# Replacements in a minibinder against a LAGLIDADG homing endonuclease domain

The target is a homing endonuclease LAGLIDADG domain-containing protein from the Patescibacteria group.

Target sequence, possibly a single domain: MKNKLSAIKRAYLAGFLDGDGSVYVRAKPNDGYRYGFQVAPSIILFQSAKDRSKFEEICSLINLGYIRTRKDGILEYTINKIDSILEFISMVEPFVILKRKQIALMKQILEQKNKIEKEEDFAAMLKLVDSFRELNYSKKRKFRTLTP

Starting binder sequence: ELEELAIALYAVAMILHRLYRAILKEAEENGDSDYDKELIEIAREIYNILWDMVNELDEEEEEEEEEEE

This is the structural model for those sequences.
Amino acid sequence: MKNKLSAIKRAYLAGFLDGDGSVYVRAKPNDGYRYGFQVAPSIILFQSAKDRSKFEEICSLINLGYIRTRKDGILEYTINKIDSILEFISMVEPFVILKRKQIALMKQILEQKNKIEKEEDFAAMLKLVDSFRELNYSKKRKFRTLTP
Amino acid sequence: ELEELAIALYAVAMILHRLYRAILKEAEENGDSDYDKELIEIAREIYNILWDMVNELDEEEEEEEEEEE
């Protein structure tokens, strides 16, 4: 069943994503994968655990991911199954402004993932992943050599 | 109109969540001051009001769009 949220709720969620969310793809080393890496996409919404009740209500409306609590008191709602990511994107993409490029690149990476037949295809996809990481990191990445 | 309302809701939600995250991060990095606590409570109040408004507006839209023969 497809998630059918109103335009009002979809606009709110797009604002939530642009305000305090993450659209990211990771290449995880894993010898169990054909080319030595698992390409792991995710969309994450963040919230303080102080607002758990409202956050759980919102997340249950989305119904595409799962919540976990970090030690520092931050909640993460993570969408990391490919079909769920695409469904969430379809709901929010018409309204998203700040993360449009990240969304487009994620869709491109997911399409390439389905078409890999040889090592060159995988290498091309990893270049897209690197480009994606620069989009997310360009605002803050060059200072990440500083300790947290 | 609905489109104008959606744009406004997007903007308020985006600004609110960005600000709330910034306040939480500053409090974590620099200690949790009384000033930080006050800002957090204001952000939480706005968050609750905004979500209640979203639900209320959504209920009104559903009633207006429903039409049967």

All structures here are models, and the effects on binding are computed estimates that no experiment has tested.

## Acidic residues facing target Lys9 and Asp72

D58E lengthens Asp58, in the binder's second helix, which hydrogen-bonds to target Ser6 and forms a salt bridge with Lys9. The mutant's predicted binding is far weaker than that of the parent, meaning the best design so far. No reliable bound arrangement emerges. Since the charge is unchanged, the shorter reach of aspartate probably matters.

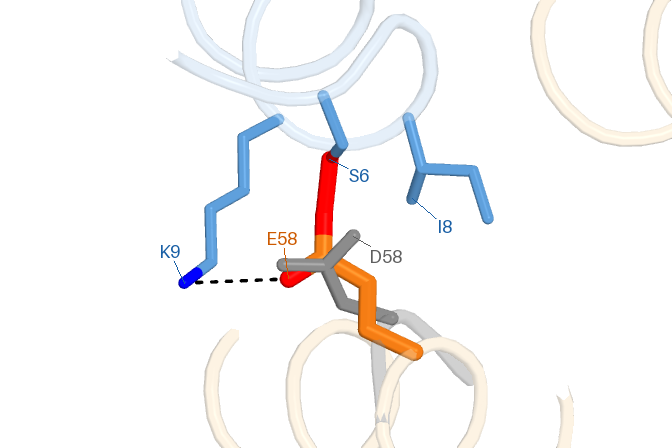
D58E beside target Ser6, Ile8 and Lys9, with the old side chain gray, the new one orange and target residues blue. Here and below, any dashes link polar atoms that lie close in one sampled model; the discussion ignores those that don't recur across predictions.

E28F replaces first-helix Glu28, which lies near the similarly charged target Asp72. Of the two designs, the parent is the better predicted binder. Phe28 finds no lasting partner, binder Trp51 loses contact with target Lys9, and binder Arg18 approaches the positive target Lys99. Removing a possible repulsion apparently does not make up for these shifts.

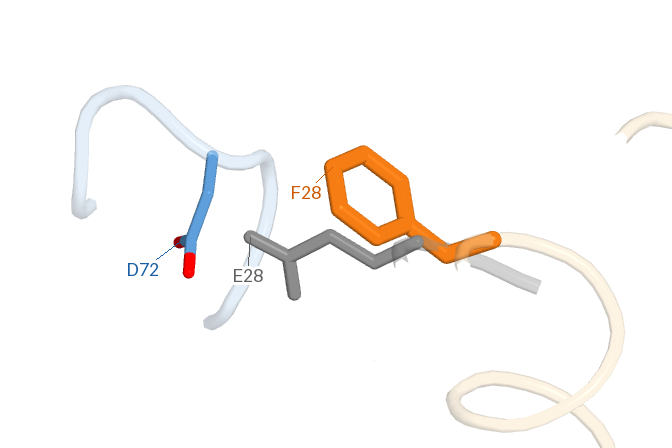
E28F and target Asp72.

## Aromatic residues of the second helix

Y47A removes the ring of binder Tyr47, which rests against target Gln47, Asp51, Lys54 and Ile58. With this replacement, the modeled grip on the target is much worse. The mutant cannot be placed with confidence, probably because a methyl group leaves the ring's space unfilled.

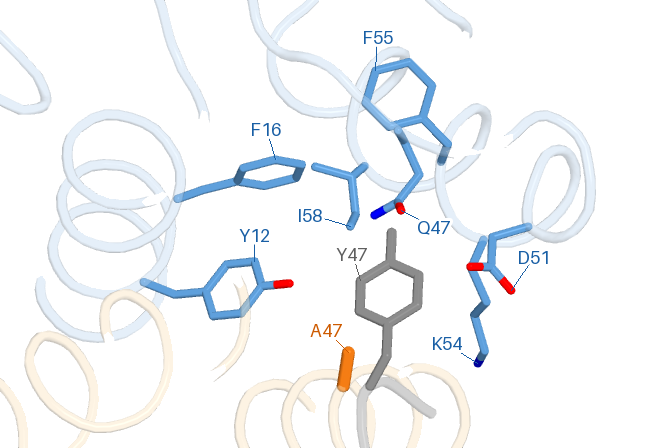
Y47A among target Gln47, Asp51, Lys54 and Ile58.

Y47F removes only the hydroxyl from the same tyrosine. Predicted binding is stronger than the parent's, and this mutant becomes the new parent. Phe47 touches the same target residues, so the contacts alone do not explain the gain. The hydroxyl has no hydrogen bond to the target, and phenylalanine may fill the space without the cost of shielding a polar group from water.

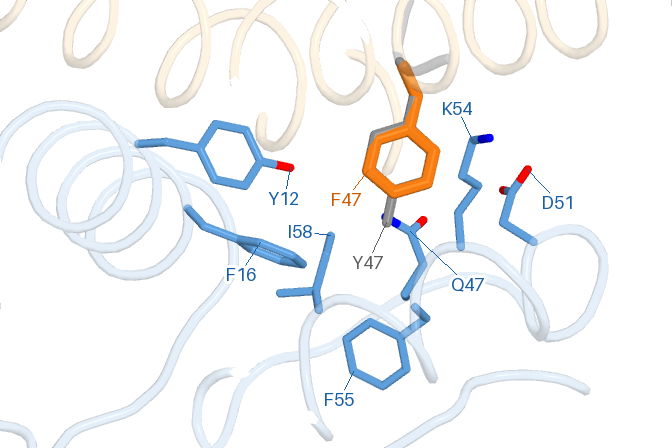
Y47F among target Gln47, Asp51, Lys54 and Ile58.

W51F shrinks binder Trp51, which lies against target Lys9, Tyr12, Ile58 and Leu61 and hydrogen-bonds to Glu57. Between parent and mutant, the prediction favors the parent. Phe51 still touches Tyr12, Glu57, Ile58 and Leu61 and adds Lys54, but gives up Lys9 and the hydrogen bond. Binder His17 also loses its bond to Tyr12. Tryptophan's broad surface and ring NH both seem useful here.

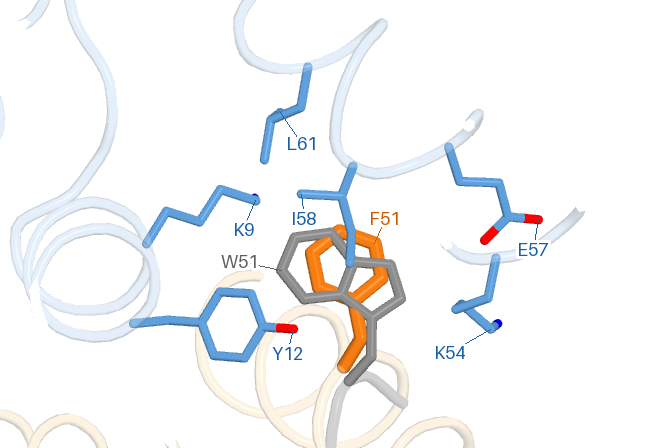
W51F with target Lys9, Tyr12, Lys54, Glu57, Ile58 and Leu61.

## The binding face of the first helix

H17Q replaces binder His17, which hydrogen-bonds to target Tyr12 and sits against Phe16 and Gly19. The mutant is expected to hold the target far less well. Gln17 keeps Phe16 and Gly19, touches Asp20, and bonds to Gln47 and the Phe46 backbone instead of Tyr12. Binder Ala6 loses target Phe95, and binder Tyr20 its packing with Asp51. The new bonds seem a poor exchange for the way histidine seats the helix.

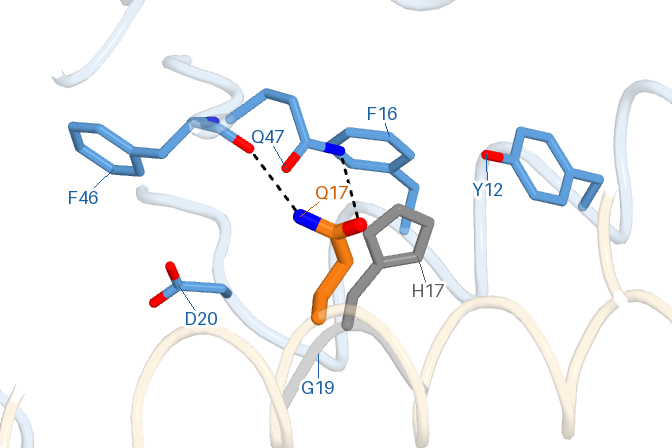
H17Q with target Tyr12, Phe16, Gly19, Asp20, Phe46 and Gln47.

R21Q neutralizes binder Arg21, which lies against target Asp20 and forms a salt bridge with it, though close to the positive Arg70. Computed binding falls far below the parent's. The model settles on no dependable complex, suggesting that the bridge is worth more than relief from the neighboring charge.

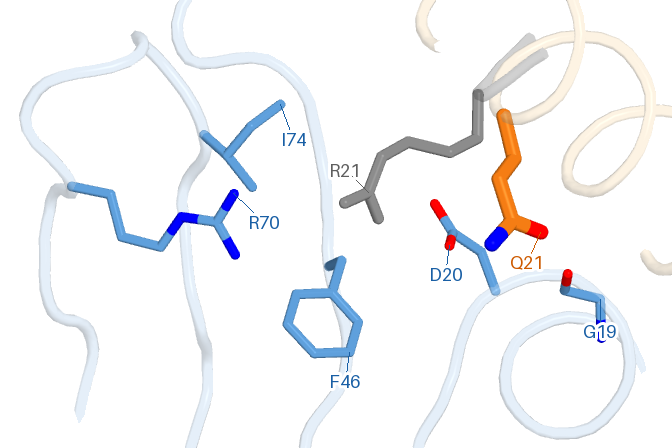
R21Q near target Asp20 and Arg70.

A13M enlarges binder Ala13, which nestles against target Tyr12 and Gly15. The parent is the better predicted binder by a wide margin. The mutant's position on the target is uncertain. Glycine lets a partner helix come very close, which probably leaves no room for methionine.

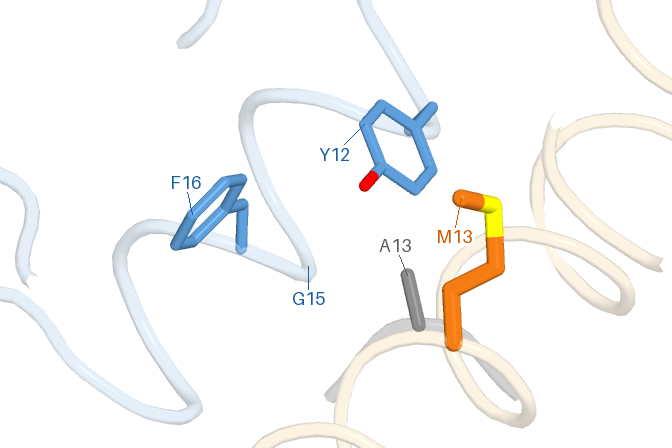
A13M laid onto the parent's pose, with target Tyr12, Gly15 and Phe16.

Y20D replaces binder Tyr20, which covers target Gln47, Ser48 and Asp51 and hydrogen-bonds to Asp51. With aspartate here, the modeled grip is much weaker. The new residue bonds to the side chain and backbone of Ser48, but the other partners are lost and contacts shift along the helix. Losing the ring and bringing a negative charge toward target Asp51 could both contribute.

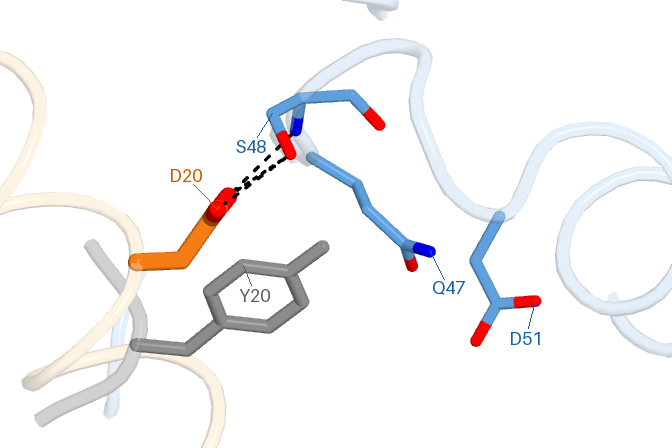
Y20D with target Gln47, Ser48 and Asp51.

L24A shortens binder Leu24, which leans on target Ser48. Predicted binding is far weaker than the parent's. Ala24 makes no consistent contact, and binder Tyr20 no longer packs against target Asp51. Leucine may both cover this patch and brace the neighboring ring.

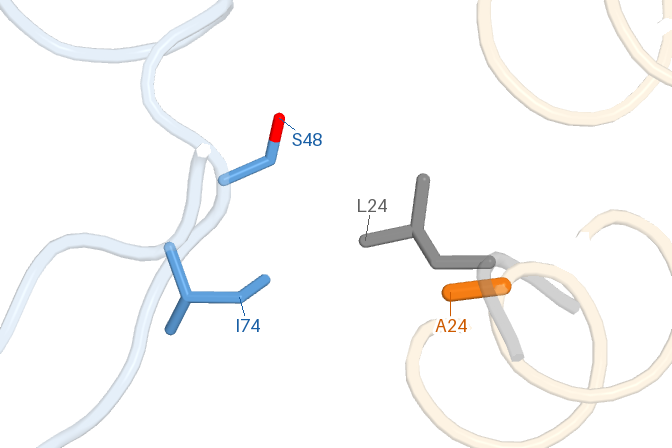
L24A with target Ser48 and Ile74.

H17S puts a small polar residue in place of the binder histidine that meets target Tyr12, Phe16 and Gly19. Of the two designs, the parent is predicted to bind far better. No trustworthy placement is found for the mutant. Taken with glutamine, serine suggests that polarity is not enough and that the ring's shape and bonding geometry matter.

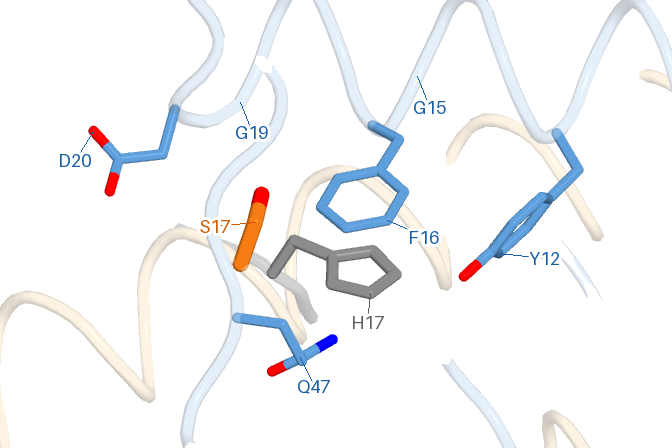
H17S with target Tyr12, Phe16 and Gly19.

## Around target Tyr12 and Lys54

N55Q extends Asn55 in the binder's second helix, which only grazes target Lys9 and Glu57. The mutant is expected to grip about as well as the parent, which is retained. Gln55 just brushes Glu57, while binder Leu9 gains contact with target Tyr12 and binder Trp51 loses Lys9. Such a lightly engaged position seems to tolerate a longer amide.

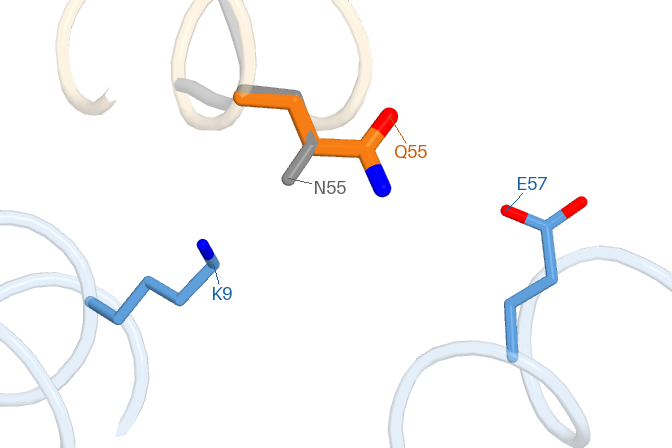
N55Q with target Lys9 and Glu57.

A13E places an acid at binder Ala13, the first-helix residue against target Tyr12 and Gly15. Computed binding is much weaker than the parent's. Glu13 keeps these neighbors, touches Phe16 and hydrogen-bonds to Tyr12. However, binder His17 loses its own bond to Tyr12, and binder Tyr20 loses Gln47 and its bond to Asp51. As with methionine, the likely problem is bulk, perhaps worsened by burying a charge.

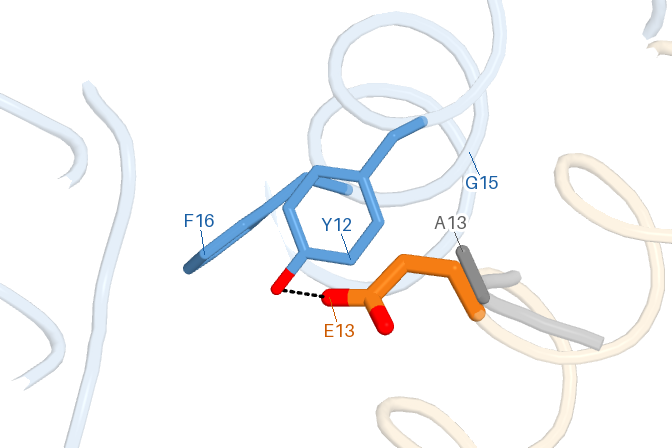
A13E with target Tyr12, Gly15 and Phe16.

N48W puts a large ring at second-helix Asn48, which touches target Lys54. The prediction strongly favors the parent over the mutant. The bound arrangement is too uncertain to assign contacts, but tryptophan may crowd the space beside binder Phe47 and Trp51.

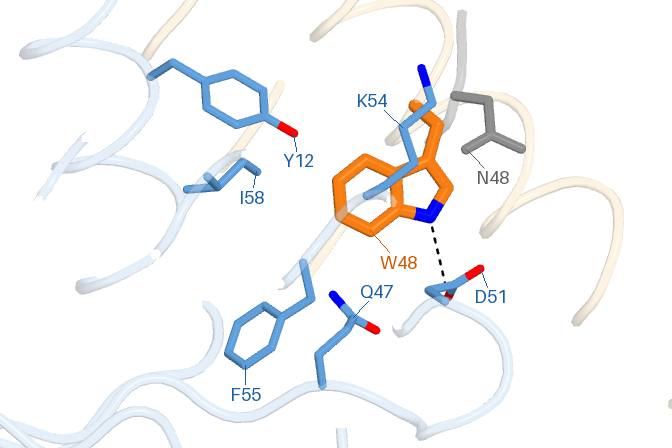
N48W near target Asp51, Lys54 and Ile58.

## Around target Lys50

R44S shortens Arg44 in the binder's second helix. The arginine lies against target Lys50 and Asp51, bonding to the Lys50 backbone and forming a salt bridge with Asp51. With serine, the modeled grip improves, and this mutant becomes the parent.

Ser44 still touches Lys50 and hydrogen-bonds to Asp51. Binder Glu41 gains a salt bridge with Lys50, and binder Asn48 a hydrogen bond to Asp51. Removing a long, positive side chain plausibly lets these neighbors pair with the target, more than repaying the lost bridge.

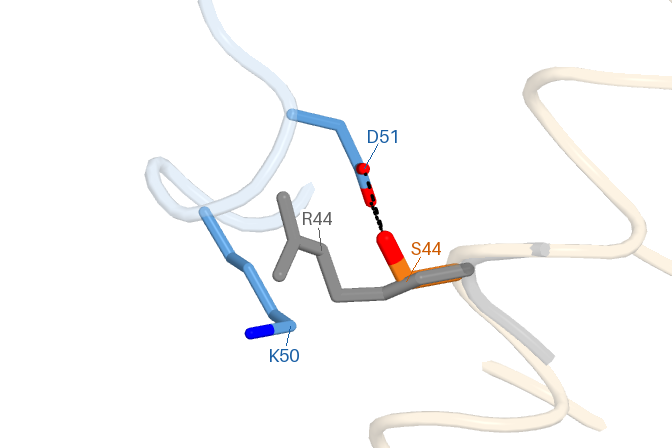
R44S with target Lys50 and Asp51.

I40L moves the side-chain branch of binder Ile40, which rests on target Lys50. Predicted binding is weaker than the parent's, so isoleucine stays. Leu40 only skims Lys50, and binder Arg21 loses its salt bridge with target Asp20. Isoleucine's shape may suit the lysine better, though the contacts do not explain the change at Arg21.

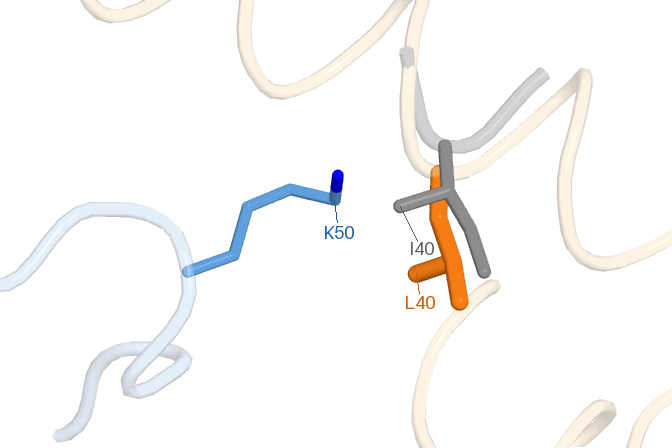
I40L and target Lys50.

## What the target wants from a binder

The best design carries Y47F and R44S, and is predicted to bind far better than the starting design, with a confidently modeled interface.

Final binder sequence: ELEELAIALYAVAMILHRLYRAILKEAEENGDSDYDKELIEIASEIFNILWDMVNELDEEEEEEEEEEE

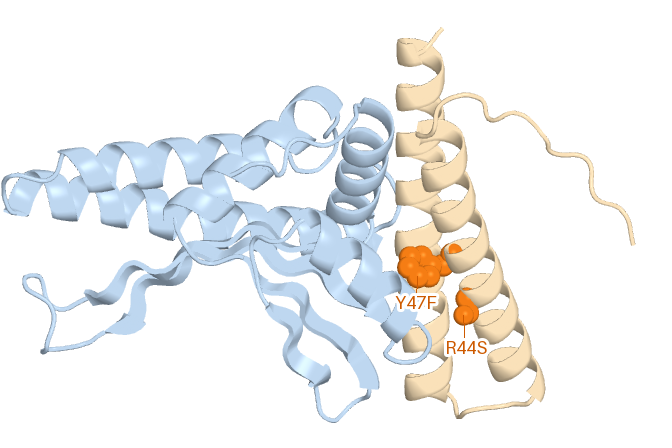
The final complex, with the target pale blue, the binder pale orange and the side chains that differ from the start as orange spheres.

On the binder's first helix, the predictions favor a small Ala13 against target Gly15, the His17 ring bonded to Tyr12, Tyr20 reaching Asp51, a positive Arg21 paired with Asp20, and Leu24 covering Ser48. Binder Tyr10 and Met14 also make broad contact around target Gly15 and Asp18, but no replacement tests them.

On the second helix, they favor a nonpolar ring at position 47 against target Ile58, tryptophan at 51 bonded to Glu57, and the short Asp58 at Ser6 and Lys9. Around target Lys50 and Asp51, the preferred arrangement is binder Ile40 with a small polar Ser44, alongside Glu41 and Asn48. Position 55 accepts either amide.

The predictions argue against bulk at binder positions 13 and 48, a phenylalanine at 28 that finds no partner, and shrinking the rings at 17, 20, 47 or 51. A new hydrogen bond is not in itself a gain: the mutants that form one while disturbing established contacts, H17Q, Y20D and A13E, are all predicted to bind far worse.